Mutations in a nanobody designed against a Clostridium HipA N-terminal subdomain 1 protein

Target, a HipA N-terminal subdomain 1 domain-containing protein, possibly one domain of it: MEHSLNLVWKNENGDSFNVGQLSFRSEKYYFQYDQEGVKKAKDSGFEPLPSFPRTNSKYFKEELFTTFRSWLGEKDHREHKEEVTLETLKNLGNGDFQLV

Starting nanobody (VHH), 125 residues: EVQLVESGGGLVEAGGSLRLSCVASGLIFSYHAMAWFRQVPGQEREFVSHINAGGSRTYYADSVKGRFTISRDNAKNAMYLQMNELKPDDTAVYYCAARFGGGYAGRKASFYSFWGQGTQVTVSS

The site on the target comprised strand residues (Trp9 to Asn11, Asn94, Phe97), loop residues (Glu12, Gly45, Glu47 to Ser51, Gly95, Asp96) and helical residues (Thr66, Thr67, Ser70, Trp71). Numbering is sequential along each chain, with no antibody scheme applied. All structures and binding effects described here were predicted by computation, and none was measured in a laboratory.

At the start, Tyr31 of the binder's CDR1 lay against target Ser51 and Thr66. In CDR2, Ala53 rested on target Pro50 and Arg57 formed a salt bridge with target Glu47. In CDR3, Arg99 paired with target Asp96, Phe100 sat among target Leu49, Thr67, Trp71 and Asn94, Gly103 made a backbone hydrogen bond with target Glu47, and Tyr104 covered target Trp9, Asn11 and Glu12. Each trial was built on, and compared with, the best design so far.

Trial 1. The mutation p.Ser30Leu in CDR1 reduced predicted binding. Ser30 had only grazed target Pro50, and the leucine variant could not be placed reliably on the target. So marginal a contact did not explain the loss.

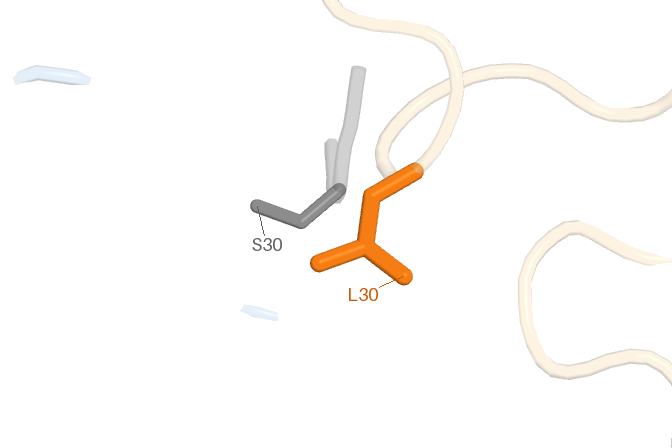
The p.Ser30Leu site, with no target residue near enough to draw; close-ups show the old side chain in gray, the new one in orange and target residues in blue. These views use one predicted model apiece and draw its polar contacts as dashes; the text follows the consensus of the predictions, so the two can differ.

Trial 2. Predicted binding was also reduced by p.Tyr59Lys in CDR2. Tyr59 had been at the fringe of target Glu47. Lysine could in principle pair with that carboxylate, but no dependable complex emerged, suggesting that a nearby opposite charge was not sufficient.

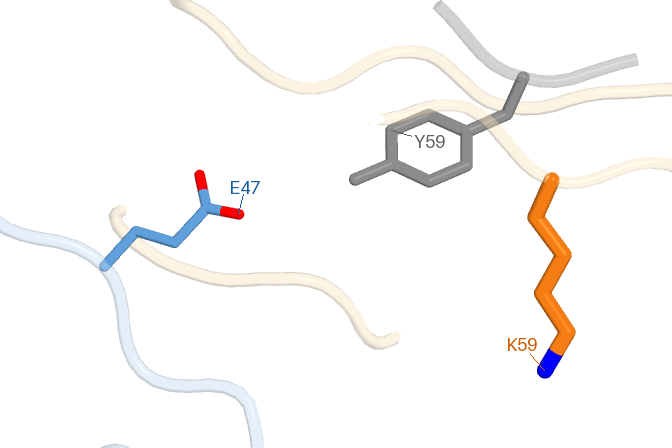
The p.Tyr59Lys mutation beside target Glu47.

Trial 3. With p.Gly102Asn in CDR3, predicted binding was greatly reduced. Gly102 had lightly touched target Glu47 to Pro50 and Phe97, whereas the variant's position was uncertain. Glycine has no side chain and permits unusual backbone angles, so asparagine may have crowded this surface or distorted the loop.

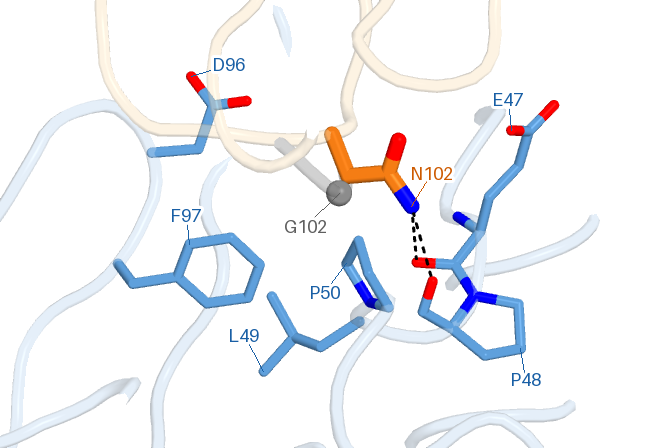
The p.Gly102Asn mutation with target Glu47 to Pro50, Asp96 and Phe97.

Trial 4. The CDR3 mutation p.Tyr104Glu reduced predicted binding, and the starting design remained the best so far. The tyrosine ring had lain across target Trp9, Asn11 and Glu12, while the glutamate variant had no reliable binding mode. Its negative charge was probably unwelcome near target Glu12 and Asp96.

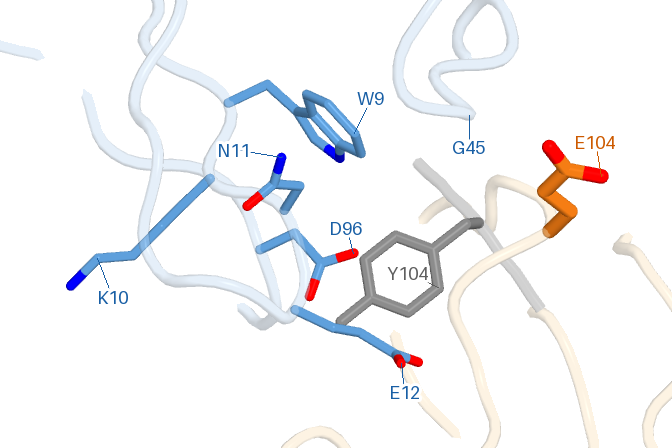
The p.Tyr104Glu mutation with target Trp9 to Glu12, Gly45 and Asp96.

Trial 5. The CDR3 pair p.Phe100Thr/p.Gly103Tyr greatly reduced predicted binding. Phe100 had occupied the partly hydrophobic patch around target Leu49 and Trp71, and Gly103 had bonded to the backbone of target Glu47. The variant could not be positioned with confidence. Threonine may have underfilled the patch, or tyrosine may have obstructed the backbone contact; the two effects were not separated.

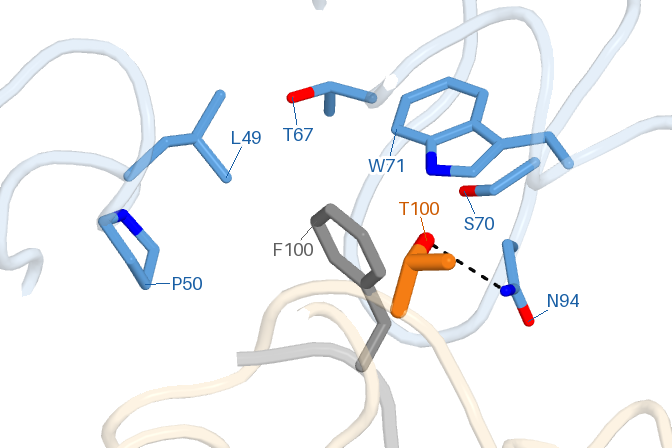
The p.Phe100Thr mutation with target Leu49, Pro50, Thr67, Ser70, Trp71 and Asn94.

Trial 6. Predicted binding was improved by p.Tyr104Gly, which was carried forward in the new best design so far. The ring's contacts with target Trp9, Asn11 and Glu12 gave way to a hydrogen bond from the Gly104 backbone to target Asp96. Elsewhere, binder Asn52, Arg107 and Phe111 settled against target Glu47, Glu12 and Gly95, respectively, while Phe100 lost its packing with target Asn94. Removing the side chain apparently let the loop seat differently, without the charge that glutamate had introduced.

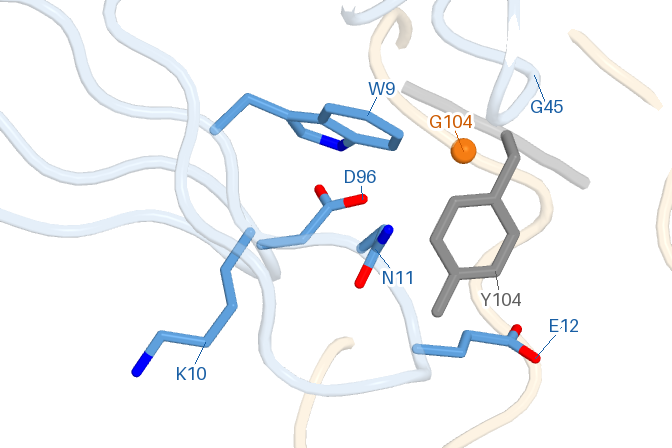
The p.Tyr104Gly mutation with target Trp9 to Glu12, Gly45 and Asp96.

Trial 7. Under p.Gly102Asn/p.Gly104Arg, predicted binding was sharply reduced. Gly102 had skimmed the target's Glu47 to Pro50 loop, and Gly104 had bonded to target Asp96. With both replaced, no trustworthy complex was obtained. Asn102 had already been damaging alone, so little could be inferred about Arg104.

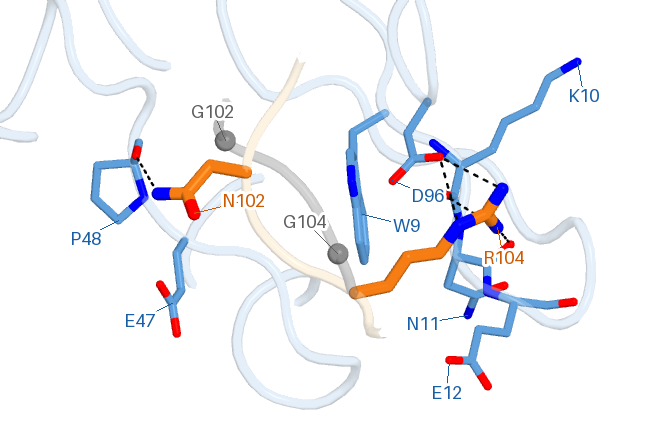
The p.Gly102Asn/p.Gly104Arg mutations with target Trp9 to Glu12, Glu47, Pro48 and Asp96.

Trial 8. The combination p.Ala53Pro/p.Ala105Asn, in CDR2 and CDR3, greatly reduced predicted binding. Pro53 pressed on target Pro50 and Asn105 made a backbone hydrogen bond with target Glu12, where each alanine had made only slight contact. Phe100 gained packing with target Asn94 and Phe97, and Gly104 bonded to the backbone of target Gly45. However, binder Gly103 and Gly104 lost their hydrogen bonds to target Glu47 and Asp96, and Asn52 lost its packing with target Glu47. The new contacts apparently did not compensate.

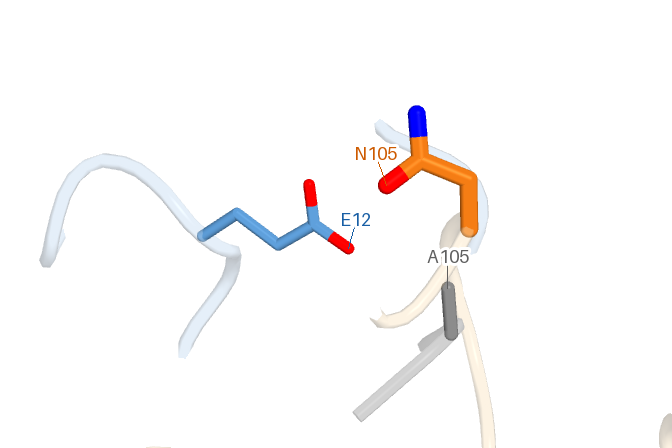
The p.Ala105Asn mutation beside target Glu12.

Trial 9. A large reduction in predicted binding followed p.Tyr31Ser/p.Lys108Arg. Tyr31 in CDR1 had rested on target Ser51, and Lys108 in CDR3 had only brushed target Glu12. The variant's placement was unresolved. Losing the aromatic ring seemed a likelier cause than exchanging one basic residue for another, but neither was tested alone.

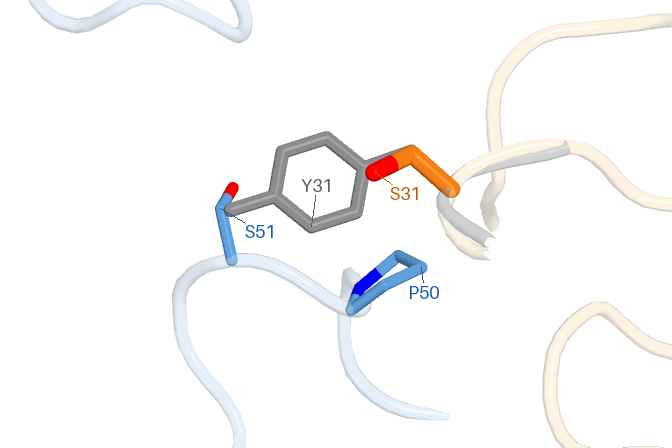
The p.Tyr31Ser mutation near target Pro50 and Ser51, with the variant overlaid on the earlier design's pose.

Trial 10. The single mutation p.Gly102Ala greatly reduced predicted binding. Gly102 had been close to target Glu47 to Pro50, Asp96 and Phe97, and adding just a methyl group left no credible pose. Together with trial 3, this suggested that the position needed the small size or backbone freedom of glycine, however light its contacts appeared.

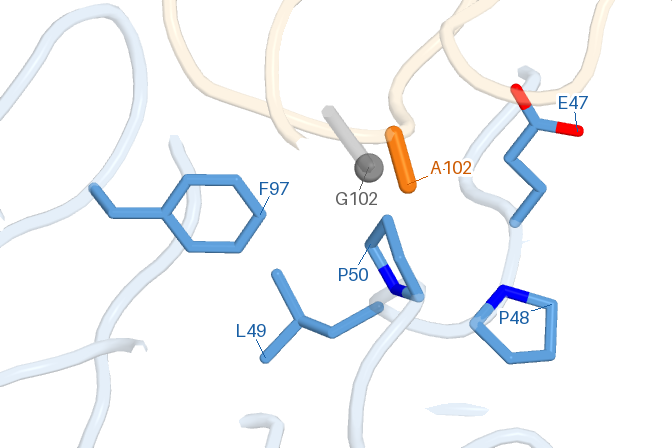
The p.Gly102Ala mutation with target Glu47 to Pro50 and Phe97.

Trial 11. Predicted binding was much reduced with p.Tyr31Lys/p.Ser113Glu. Tyr31 had lain on target Ser51, and Ser113 in CDR3 had been at the edge of target Asn94; the variant could not be located reliably. Lysine lacks tyrosine's flat packing surface, and glutamate added negative charge near an acidic site, so either may have contributed.

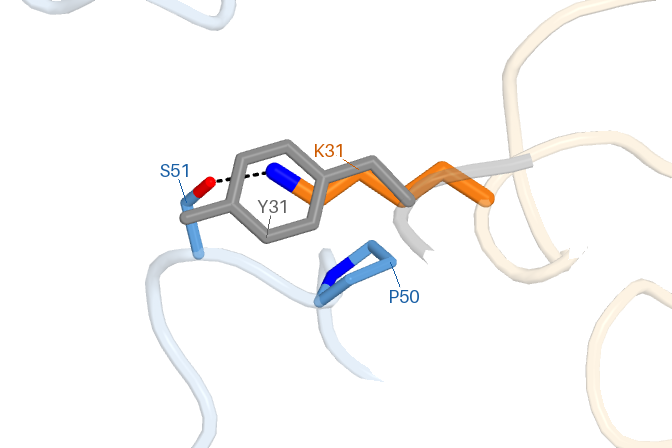
The p.Tyr31Lys mutation near target Pro50 and Ser51.

Trial 12. On its own, p.Ala105Asn greatly reduced predicted binding. Asn105 turned alanine's slight contact with target Glu12 into packing and a backbone hydrogen bond. As in trial 8, Phe100 regained target Asn94 and Gly104 bonded to target Gly45, while the glycine hydrogen bonds to target Glu47 and Asp96 disappeared. Tyr31 also lost its packing with target Ser51. This unfavorable shift therefore did not require Pro53.

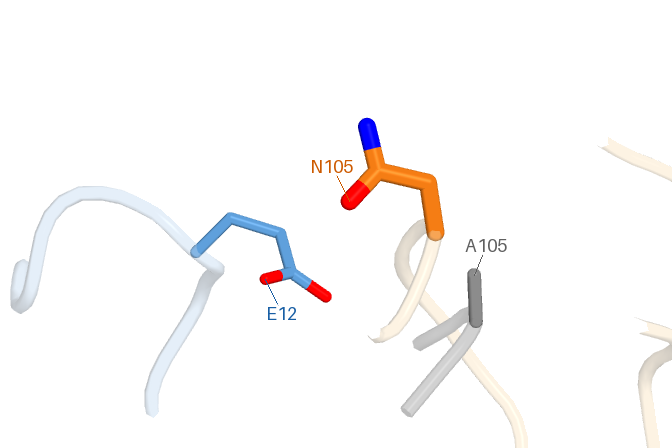
The p.Ala105Asn mutation with target Glu12.

Trial 13. The CDR3 mutations p.Gly101Arg/p.Ser113Asn strongly reduced predicted binding. Gly101 had been in light contact with target Leu49, Pro50 and Phe97, and Ser113 with target Asn94. No dependable arrangement was found for the variant. A long, charged arginine would plausibly suit that nonpolar surface poorly, although Asn113 could not be excluded as a cause.

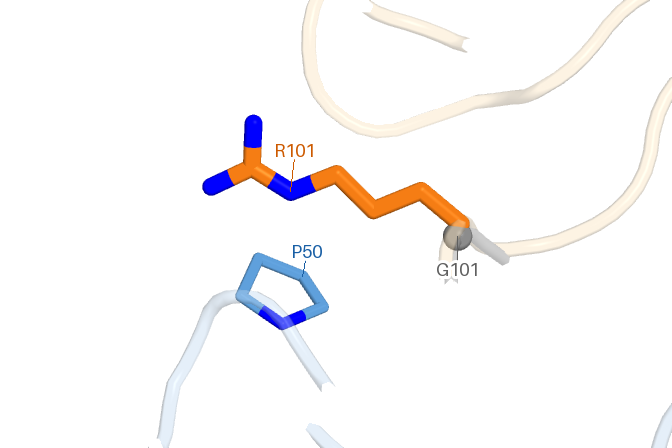
The p.Gly101Arg mutation beside target Pro50.

Trial 14. With p.Arg99Tyr/p.Gly102Asn, predicted binding was greatly reduced. Neutral tyrosine could not reproduce the salt bridge from Arg99 to target Asp96, and asparagine again added bulk beside the target's Glu47 to Pro50 loop. The complex was poorly defined, and the earlier effect of Asn102 obscured any contribution from Tyr99.

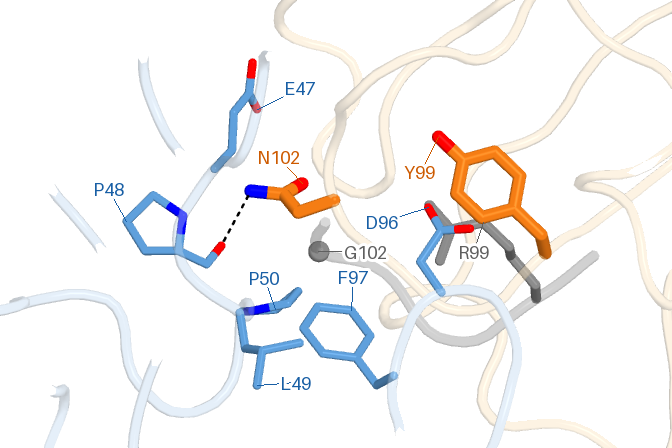
The p.Arg99Tyr/p.Gly102Asn mutations with target Glu47 to Pro50, Asp96 and Phe97.

Trial 15. The pair p.Asn52Lys/p.Phe111Glu produced a large reduction in predicted binding. Asn52 in CDR2 had hydrogen-bonded to and rested against target Glu47, while Phe111 in CDR3 had covered target Gly95 and Asp96. The variant had no convincing pose. Lysine may have been too long for the former contact, or glutamate may have been repelled by target Asp96.

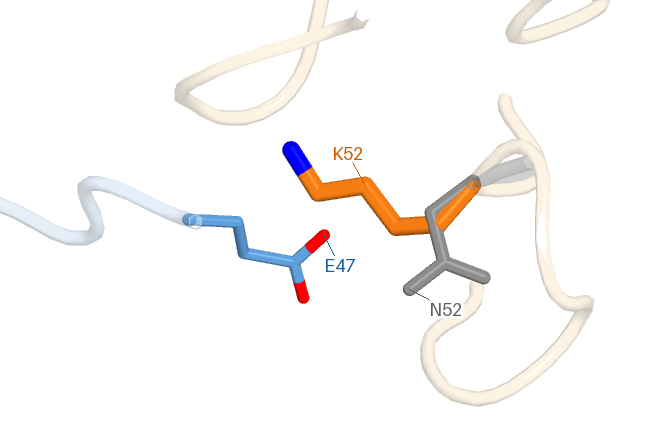
The p.Asn52Lys mutation beside target Glu47, with the variant overlaid on the earlier design's pose.

Trial 16. With p.Arg99Lys/p.Ala105Asn, predicted binding was greatly improved, and both mutations joined Gly104 in the best design so far. Lys99 kept the salt bridge to target Asp96. Where alanine had only grazed target Glu12, Asn105 now nestled against target Trp9, Asn11 and Glu12, and hydrogen-bonded to target Asp96 and the backbone of target Lys10 and Glu12. Tyr31 gained packing with target Thr67, and Phe100 with target Asn94 and Phe97. The glycine hydrogen bonds to target Glu47 and Asp96 were again lost, as was the packing of Arg107 on target Glu12. This variant differed from that of trial 12 only by Lys99, whose smaller charged group may have let the asparagine amide reach its partners. Lys99 was not tested without Asn105.

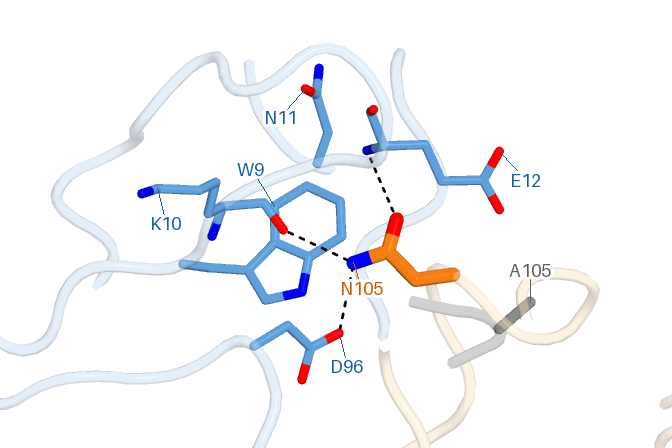
The p.Ala105Asn mutation with target Trp9 to Glu12 and Asp96.

Trial 17. Predicted binding was greatly reduced by p.Phe100Glu/p.Arg107Asp. Phe100 had been surrounded by target Leu49, Thr67, Trp71, Asn94 and Phe97, and Arg107 had lightly touched target Glu12. The variant could not be placed with confidence. Burying a carboxylate among nonpolar groups and bringing another near a glutamate were both plausible penalties.

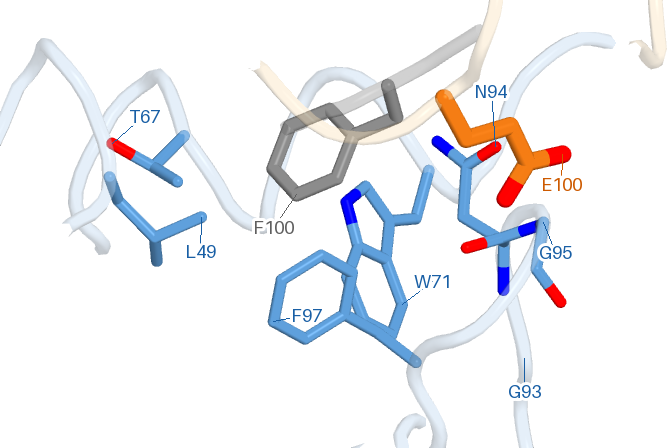
The p.Phe100Glu mutation near target Leu49, Thr67, Trp71, Asn94 and Phe97, with the variant overlaid on the earlier design's pose.

The best design overall came from trial 16 and carried p.Arg99Lys/p.Tyr104Gly/p.Ala105Asn. Its interface was modelled with confidence, and its predicted binding was greatly improved over the start.

Final nanobody: EVQLVESGGGLVEAGGSLRLSCVASGLIFSYHAMAWFRQVPGQEREFVSHINAGGSRTYYADSVKGRFTISRDNAKNAMYLQMNELKPDDTAVYYCAAKFGGGGNGRKASFYSFWGQGTQVTVSS

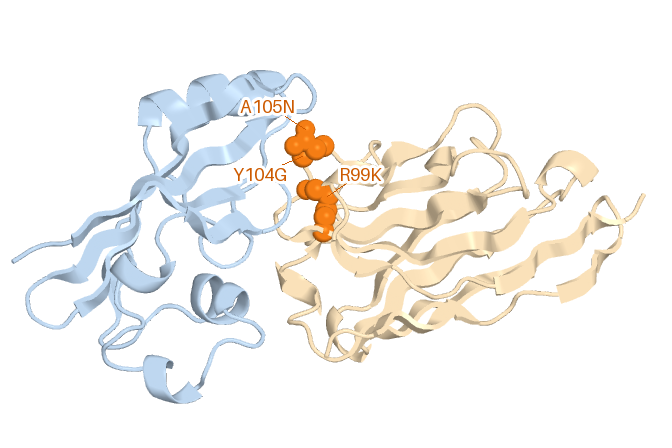
The whole final complex, with the target in pale blue, the binder in pale orange and side chains differing from the start as orange spheres.

The predictions favored an interface led by the binder's CDR3. Aromatic Phe100 filled the patch around target Leu49, Trp71 and Phe97, and Phe111 lay against target Glu12 and Asp96. Basic Lys99 paired with target Asp96, while the short polar Asn105 linked that residue to the target's Lys10 to Glu12 backbone. Asn105 was favorable with Lys99 but unfavorable with Arg99. Glycine was preferred at binder positions 102 and 104, and the evidence for Gly101 and Gly103 came only from paired mutations. Outside CDR3, aromatic Tyr31 covered target Ser51, Thr66 and Thr67, small Ala53 met target Pro50, and polar Asn52 and basic Arg57 held target Glu47.

The predictions disfavored a side chain at binder position 102, acidic residues near target Glu12 and Asp96, and variants that gave up the aromatic rings at binder positions 31, 100 or 111, although those rings were never replaced alone. Overall, they favored a compact, glycine-rich loop with an aromatic anchor and closely fitted polar and basic partners for the target's acidic residues.